# Antibody substitutions against a Mucilaginibacter DUF2442 domain-containing protein

Target sequence: MESETPSFRFALEYAGESVNCEVVMKSACYDILFDDRWMASIEHTDDFTWIQASGVILPESIIDEIGLRVESEYK

Starting Fv, with heavy chain (HC) and light chain (LC) each numbered sequentially: VH: QVQLVQSGSELKKPGASVKVSCKASGYTFTEYPINWVRQAPGQGLEWMGWINPRYSQRTYAQGFTGRFVFSLDTSVSTAYLQISSLKAEDTAVYYCAREDLLKDDDLYLAFGMAVWGQGTTVTVSS VL: DIQMTQSPSTLSASVGDRVTITCRASQSILNALAWYQQKPGKAPKLLIYKASTLASGVPSRFSGSGSGTEFTLTISSLQPDDFATYYCQQNFEEPLTFGQGTKLEIK

The two are predicted to dock like this:
Amino acid sequence: MESETPSFRFALEYAGESVNCEVVMKSACYDILFDDRWMASIEHTDDFTWIQASGVILPESIIDEIGLRVESEYK
Amino acid sequence: QVQLVQSGSELKKPGASVKVSCKASGYTFTEYPINWVRQAPGQGLEWMGWINPRYSQRTYAQGFTGRFVFSLDTSVSTAYLQISSLKAEDTAVYYCAREDLLKDDDLYLAFGMAVWGQGTTVTVSS
Amino acid sequence: DIQMTQSPSTLSASVGDRVTITCRASQSILNALAWYQQKPGKAPKLLIYKASTLASGVPSRFSGSGSGTEFTLTISSLQPDDFATYYCQQNFEEPLTFGQGTKLEIK
């Protein structure tokens, strides 16, 4: 675990289950972990939208929710 | 009912190109990544990468960043693997496989390639 | 990249034997490990995911265990249908990597 990489965690409802979502800030994207499992990377677009850069496909509503939490966390 | 059906075997000469298709049925095509896996004769399985059908984003394993291209046609729920400038070393079986998010007793978040195409043999010889 | 190393490369066994195949990861992958069975000329078949959970339709004589870096696939009483090549695969991070395979042959 790298101590220099900013990260935060929050509870997220996914497919009827509560998961611990960890967001790890990288130089060009954010890594998304559910219950300590890497799922995907997301990135912010010019139009204030969020898209996946890599990983398994998450529903758009989940990506948007995580993106809003990133924006709230790093204002 | 979830099914991946690949195009038929190909016999090619060095320098040619090939495009393998992988047609999905029985599910929402844009909700699952498609992996491509290579198996050279007598060899093990080799992950080539995957493609995200929703955003058309591609990840290639390091040995596959050149002549190998993943693509999609979402209107017919089909993924493609194109190999250009074929070499004899490209002789292999090529599989597509859907990456599933598998349910277990406690958690939805377990990955596995539960659905595979039947494989497409590409033979490259002079 | 995470390297997956299987042992043994080839295993000879008789019907009724208990067999164990080992898979080692070059770094911790928690429980993000799948096992696949492949018969000649066929696509691989998912046997186990999450290190120890049997995939649908897989006979109960198959079991998986382990976490971190060491994993095992066990067949408690070998049947004729089980002679195949077995692969482990980590799905903890990209690139997703397979072990080199273990060929299980009839003795």
């Amino acid at each position: 675990m790298e101590s220099e990489t900013p990260s935060f965690r929050f509870a997220l409802e996914y497919a009827g289950e509560s998961v611990n979502c960890e967001v790890v800030m990288k130089s060009a994207c954010y890594d998304i972990l559910f219950d300590d499992r890497w799922m995907a990377s997301i990135e912010h677009t010019d139009d204030f939208t969020w898209i996946q850069a890599s990983g398994v496909i998450l529903p758009e509503s989940i990506i948007d929710e995580i993106g809003l939490r990133v924006e709230s966390e790093y204002k | 009912q979830v099914q991946l059906v690949q195009s038929g075997s190909e016999l090619k000469k060095p320098g040619a190109s090939v495009k393998v298709s992988c047609k999905a049925s029985g599910y929402t095509f844009t909700e699952y990544p498609i992996n491509w896996v290579r198996q050279a004769p007598g060899q093990g399985l080799e992950w080539m990468g995957w493609i995200n059908p929703r955003y058309s984003q591609r990840t290639y394993a390091q040995g596959f960043t050149g002549r190998f291209v993943f693509s999609l046609d979402t209107s017919v729920s089909t993924a493609y693997l194109q190999i250009s400038s074929l070499k004899a070393e490209d002789t292999a079986v090529y599989y597509c496989a859907r990456e599933d998010l598998l349910k277990d007793d406690d958690l939805y978040l377990a990955f596995g390639m539960a659905v595979w195409g039947q494989g497409t043999t590409v033979t490259v010889s002079s | 990249d995470i390297q997956m190393t299987q042992s043994p490369s080839t295993l000879s066994a008789s019907v009724g034997d208990r067999v164990t195949i080992t898979c080692r990861a070059s770094q911790s992958i928690l429980n993000a490990l799948a096992w696949y069975q492949q018969k000649p000329g066929k696509a691989p078949k998912l046997l186990i995911y999450k290190a120890s959970t049997l995939a649908s339709g897989v006979p109960s004589r198959f079991s998986g265990s382990g976490s971190g870096t060491e994993f095992t696939l066990t067949i408690s009483s070998l049947q004729p249908d089980d002679f195949a090549t077995y692969y482990c695969q980590q799905n903890f991070e990209e690139p997703l990597t397979f072990g080199q395979g273990t060929k299980l042959e009839i003795k």

All structures and changes in binding described here are computed, and none has been measured.

## Design 1

If HC D105→S + HC Y108→R + LC N91→D goes into the binder, is the predicted complex more or less stable?

Result: Less stable. These substitutions make CDR-H3 more positive and CDR-L3 more negative. Neither this design nor the starting Fv docks reliably, so contacts cannot explain the drop. The starting Fv remains the baseline.

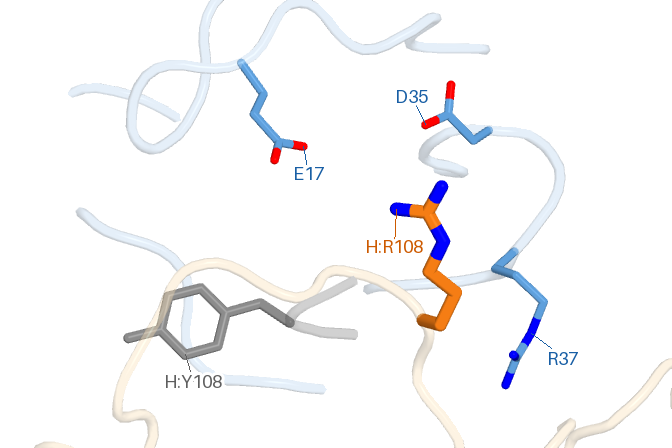
HC Y108→R near target E17, D35 and R37, with the old binder laid onto the new pose; old side chains are gray, new ones orange and target residues blue. Each close-up shows one of several predicted models, with close polar atoms joined by dashes; the text follows the consensus of the predictions, so the two can differ.

## Design 2

Up, down or flat: predicted binding after HC P53→K + HC A110→F + LC E94→T?

Result: Down. CDR-H2 trades a rigid proline for lysine, CDR-H3 gains a ring and CDR-L3 loses an acid. The placement is still too uncertain to suggest a cause, and the baseline stands.

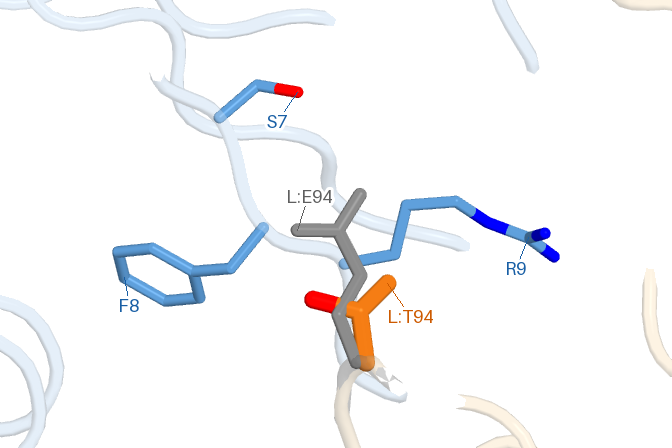
LC E94→T near target S7, F8 and R9, with the old binder laid onto the new pose.

## Design 3

Does HC Y108→M + HC L109→M + HC F111→R improve predicted binding over the baseline?

Result: No, it declines. CDR-H3 gives up two aromatic rings and takes on a positive charge, again without a dependable binding mode to interpret. Nothing is kept.

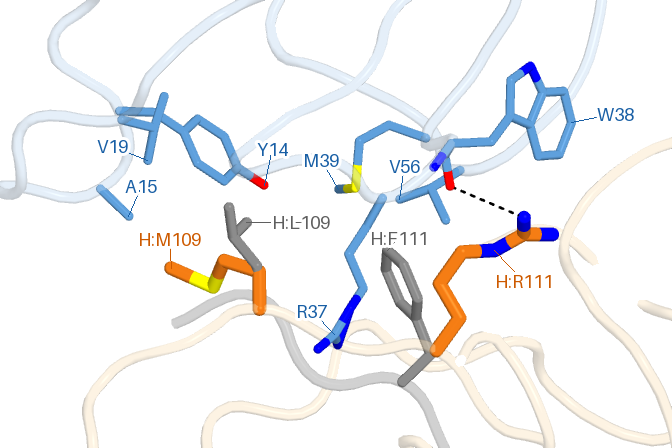
HC L109→M + HC F111→R beside target Y14, V19, W38, M39 and V56.

## Design 4

Going by the prediction, is HC Q57→K + LC N91→D something I'd regret ordering?

Result: No, predicted binding improves, and a well-defined complex appears. HC K57 in CDR-H2 forms a salt bridge with target E43 and rests against target A53. LC D91 in CDR-L3 only grazes target R37.

Both new charges face opposite charges, which plausibly helps settle the antibody, though neither substitution is tested alone. This design becomes the baseline.

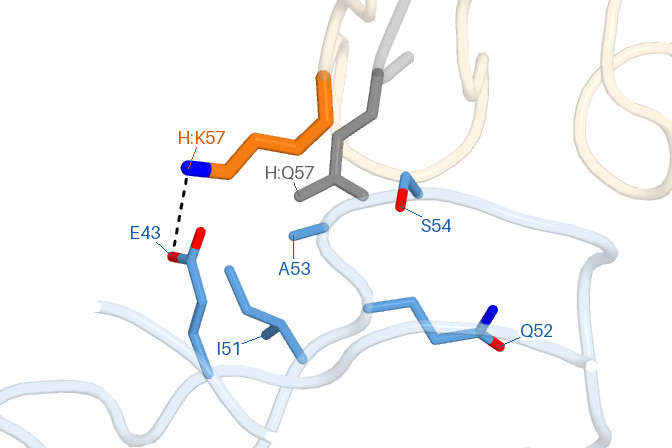
HC Q57→K beside target E43, Q52 and A53.

## Design 5

With HC L109→F + LC A32→D, is the modelled complex more or less stable?

Result: Much less stable, with no clear docking position. In the baseline, HC L109 in CDR-H3 nestles against target Y14, F34 and M39 and makes a backbone hydrogen bond with target R37. LC A32 in CDR-L1 also touches that arginine. Both substitutions add bulk around it, but the contacts do not reveal the cause. The baseline stays.

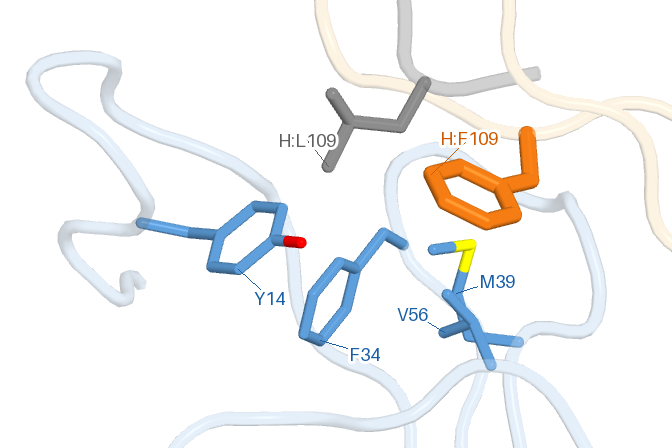
HC L109→F beside target Y14, F34, M39 and V56.

## Design 6

Does predicted binding go up, go down or stay flat after HC E31→D + HC L109→F + HC F111→M?

Result: Far down, and the complex loses definition. Baseline HC E31 in CDR-H1 merely brushes target I57, whereas HC F111 lies against target W38, M39 and V56. Positions 109 and 111 both remain hydrophobic, so the size of the loss has no obvious explanation. The design is set aside.

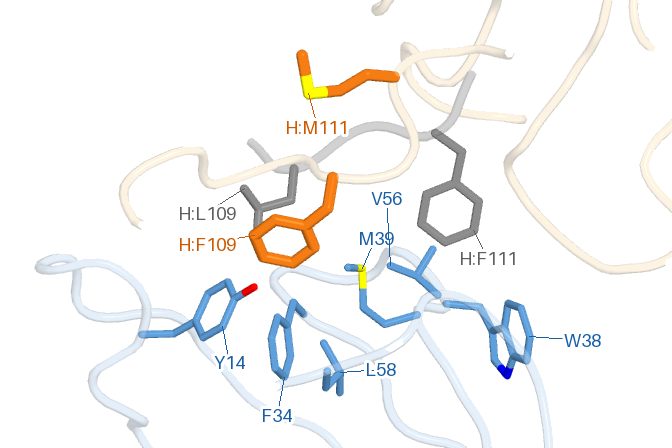
HC L109→F + HC F111→M beside target Y14, F34, W38, M39 and V56.

## Design 7

Compared with the baseline, is HC Y108→R + HC L109→F + HC F111→M expected to bind better?

Result: Yes, predicted binding improves. HC Y108 has no lasting contact, but its arginine replacement forms a salt bridge with target D35 and a hydrogen bond to the backbone of target S18. HC F109 keeps target Y14 and F34 and adds V19, giving up M39 and the bond with R37. HC M111 keeps target W38 and V56 but leaves M39.

Design 6 shares the substitutions at 109 and 111, so the arginine may anchor the reshaped loop, although that design also carries HC D31. The arginine is no guarantee, since it appears in design 1 too. All three substitutions enter the baseline.

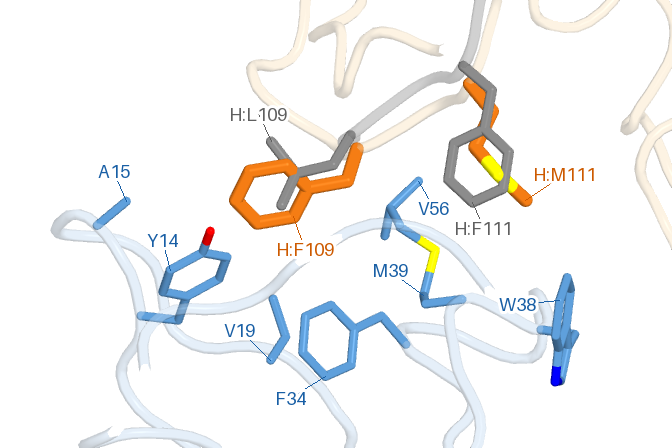
HC L109→F + HC F111→M beside target Y14, V19, F34, W38 and V56.

## Design 8

Would the predicted binding make me regret HC Y55→F + HC L101→G + HC M111→N?

Result: Probably; it gets far worse, and no reliable pose remains. HC Y55 in CDR-H2 loses the hydroxyl that bonds to target E60. In CDR-H3, glycine removes the leucine covering target Y14 and V56, while asparagine puts a polar group where methionine meets target W38 and V56. Stripping this hydrophobic cover is a likely cause. The baseline holds.

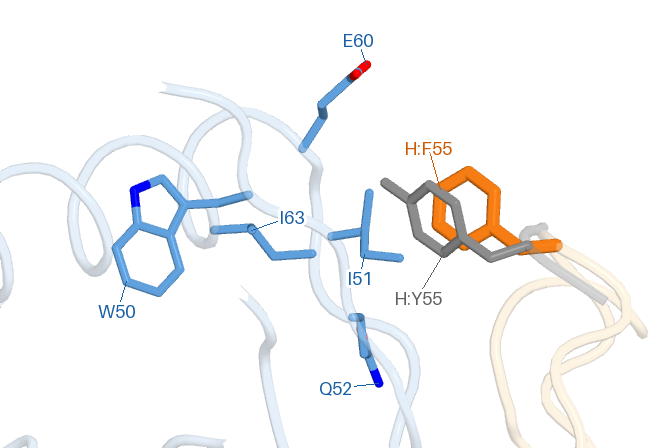
HC Y55→F beside target I51, Q52 and E60.

## Design 9

If HC T30→I + HC Y55→F + HC L107→N goes in, is the computed complex more or less stable?

Result: More stable. HC position 30 in CDR-H1 skims target I57 either way. HC F55 still leans on target I51 and Q52 but cannot hydrogen-bond to target E60, and HC R54 loses its contact with that glutamate.

HC N107 sits against target E17, as the leucine does, and HC R108 gains a salt bridge there. A polar amide may be the better neighbor for this charged pair. This is the new baseline.

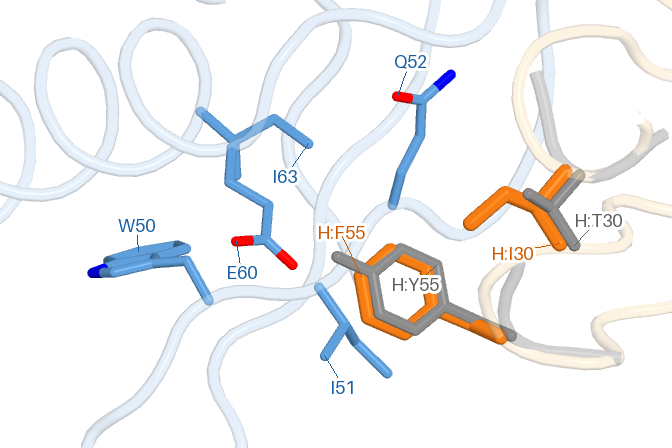
HC Y55→F + HC T30→I, with target I51, Q52 and E60.

## Design 10

Up, down or flat: expected binding after HC Y32→W + LC N31→Y?

Result: Sharply down, with the placement now uncertain. Baseline HC Y32 hardly reaches target I57, while LC N31 hydrogen-bonds to target R37. Both CDR1 residues grow, and a tyrosine may be too long to reproduce the asparagine's bond. Neither is kept.

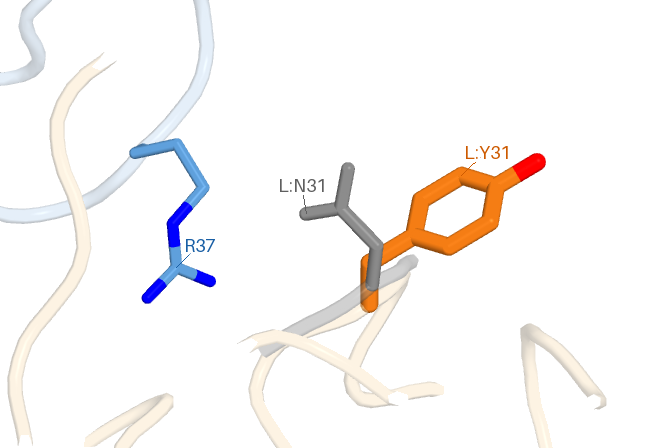
LC N31→Y beside target R37.

## Design 11

Does the HC N52→W + HC F109→M version have better predicted binding than the baseline?

Result: No, it declines steeply, leaving no convincing complex. HC N52 in CDR-H2 bonds to the backbone of target Q52 and touches target I57, a fit that bulky tryptophan is unlikely to match. HC F109 spans target Y14, A15, E17, V19 and F34, which a slimmer methionine may cover less well. Either could be responsible, and the baseline is unchanged.

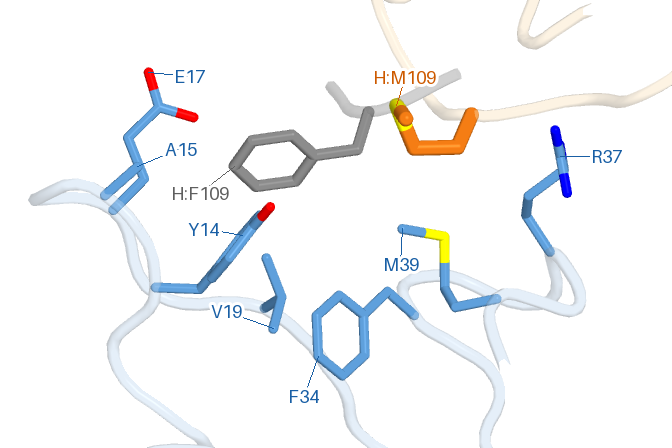
HC F109→M beside target Y14, A15, E17, V19 and F34.

## Design 12

On predicted binding, is HC I30→T + HC F55→Y an order I'd regret?

Result: No, the prediction improves. These reversions leave their own contacts much the same: HC T30 skims target I57, and HC Y55 lies against target I51 and Q52. HC R54 regains its contact with target E60, which may contribute.

This new baseline differs from design 7 only by HC L107→N, so that substitution can be credited with the net predicted gain between them.

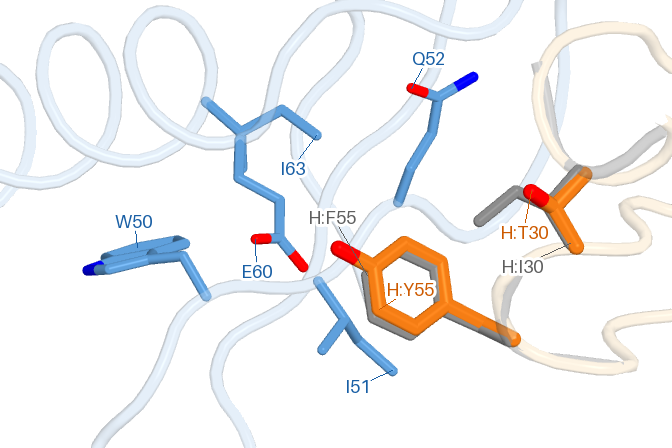
HC F55→Y + HC I30→T, with target I51, Q52 and E60.

## Design 13

Is the predicted complex more or less stable with HC E31→V + LC E94→M?

Result: Far less stable, and the docking becomes ambiguous. HC E31 is marginal to the interface, but LC E94 in CDR-L3 lies along target W38 and hydrogen-bonds to target S54. Methionine has similar length without the carboxylate, so losing that bond is a plausible cause. The baseline is retained.

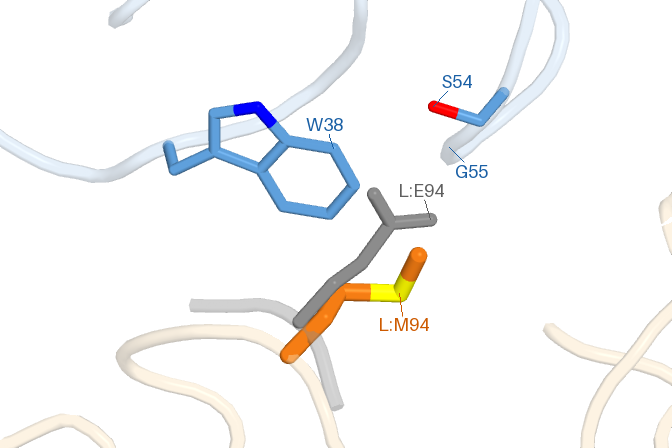
LC E94→M beside target W38, S54 and G55.

## Design 14

Which way does modelled binding move after HC P33→A + HC E99→L + LC E93→G: up, down or flat?

Result: Up. HC E99 in CDR-H3 only grazes target V56, whereas leucine fits against both target G55 and V56. HC A33 in CDR-H1 keeps the proline's contact with target I57 but releases V56. LC position 93 has no persistent contact before or after.

Elsewhere, HC W50 meets target S54, HC M111 reaches target M39, and HC N52 bonds to the backbone of target Q52. Replacing an acid beside a nonpolar loop probably helps, though the substitutions are not separated. All three join the baseline.

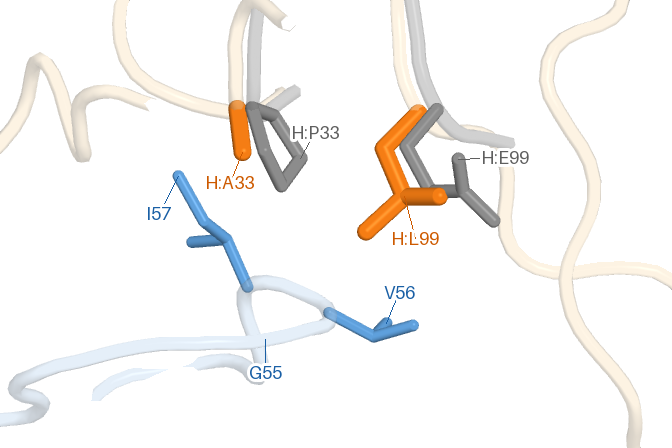
HC P33→A + HC E99→L beside target G55, V56 and I57.

## Design 15

Relative to the baseline, does HC T30→S + HC L101→D improve computed binding?

Result: No, it falls a long way. HC S30 brushes target I57 just as threonine does. HC D101 still touches target V56 and replaces the leucine's nonpolar contact with target Y14 by a hydrogen bond.

A few contacts appear, including a hydrogen bond from HC N107 to target E17. However, HC K103 and R108 both lose their salt bridges to that glutamate, and HC R108 lets go of the target S18 backbone. A carboxylate at this hydrophobic site probably unsettles CDR-H3. The baseline stands.

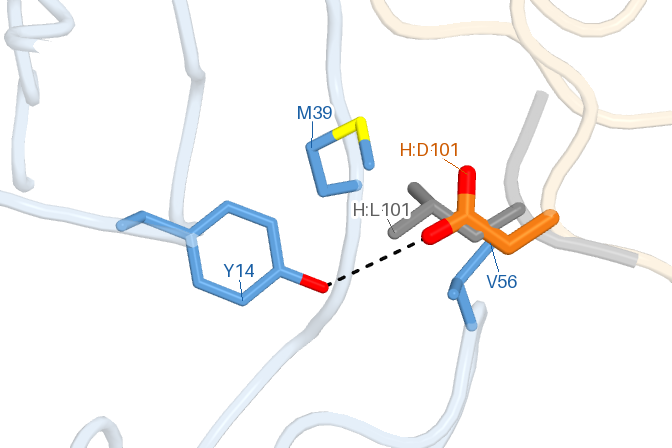
HC L101→D beside target Y14, M39 and V56.

## Design 16

Judging by predicted binding, would I regret ordering HC E31→D + HC S56→G + LC A32→D?

Result: Not really; it is about unchanged. HC D31 stays marginal at target I57, and HC position 56 makes no lasting contact either way. LC D32 adds a salt bridge to the alanine's contact with target R37. HC L101 and F109 reach target M39, and HC N107 trades its packing against target E17 for a hydrogen bond.

Meanwhile HC R108 loses its links to target E17 and S18, so gains and losses may cancel. The acids at HC 31 and LC 32 are tolerated here, which cautions against blaming them alone for designs 5 and 6. The baseline stays.

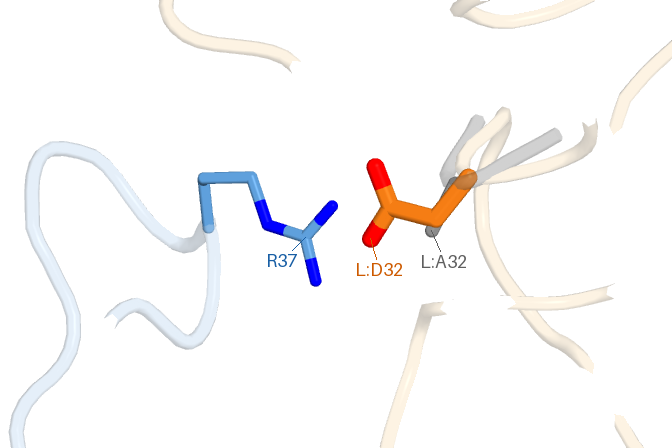
LC A32→D beside target R37.

## What the predictions favor

Design 14 is the best overall, with a confidently modelled interface and far better predicted binding than the start. It carries HC P33→A + Q57→K + E99→L + L107→N + Y108→R + L109→F + F111→M and LC N91→D + E93→G.

Final sequence: VH: QVQLVQSGSELKKPGASVKVSCKASGYTFTEYAINWVRQAPGQGLEWMGWINPRYSKRTYAQGFTGRFVFSLDTSVSTAYLQISSLKAEDTAVYYCARLDLLKDDDNRFAMGMAVWGQGTTVTVSS VL: DIQMTQSPSTLSASVGDRVTITCRASQSILNALAWYQQKPGKAPKLLIYKASTLASGVPSRFSGSGSGTEFTLTISSLQPDDFATYYCQQDFGEPLTFGQGTKLEIK

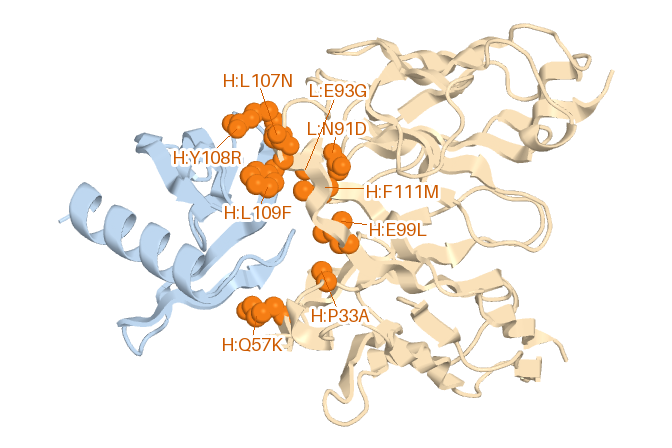
The whole final complex, with the target pale blue, the binder pale orange and side chains that differ from the start as orange spheres.

The predictions favor a hydrophobic CDR-H3 core. HC L99, L101, F109 and M111 cover the target surface formed by Y14, V19, F34, W38, M39 and V56. The F109 and M111 pair appears in improved designs only alongside HC R108. HC A33, W50 and P53 extend the coverage along target S54 to I57.

Around that core, the models favor complementary charges: HC K103 and R108 for target E17, HC R108 also for target D35, and HC K57 for target E43. Polar HC N107 does better than leucine beside target E17. Target R37 takes a salt bridge from LC D91 and a hydrogen bond from LC N31, despite the like charge of LC K50 nearby.

Further hydrogen bonds join HC N52 and R54 to the backbone of target Q52 and L58, HC Y55 to target E60, and LC E94 to target S54. Of these, the tyrosine's bond appears dispensable.

The predictions argue against glycine or aspartate at HC 101, polar or charged residues at HC 111, large rings at HC 52 or LC 31, and losing the acid at LC 94. Each warning comes from combined substitutions and is therefore tentative. A new polar contact is not expected to pay when it costs existing ones.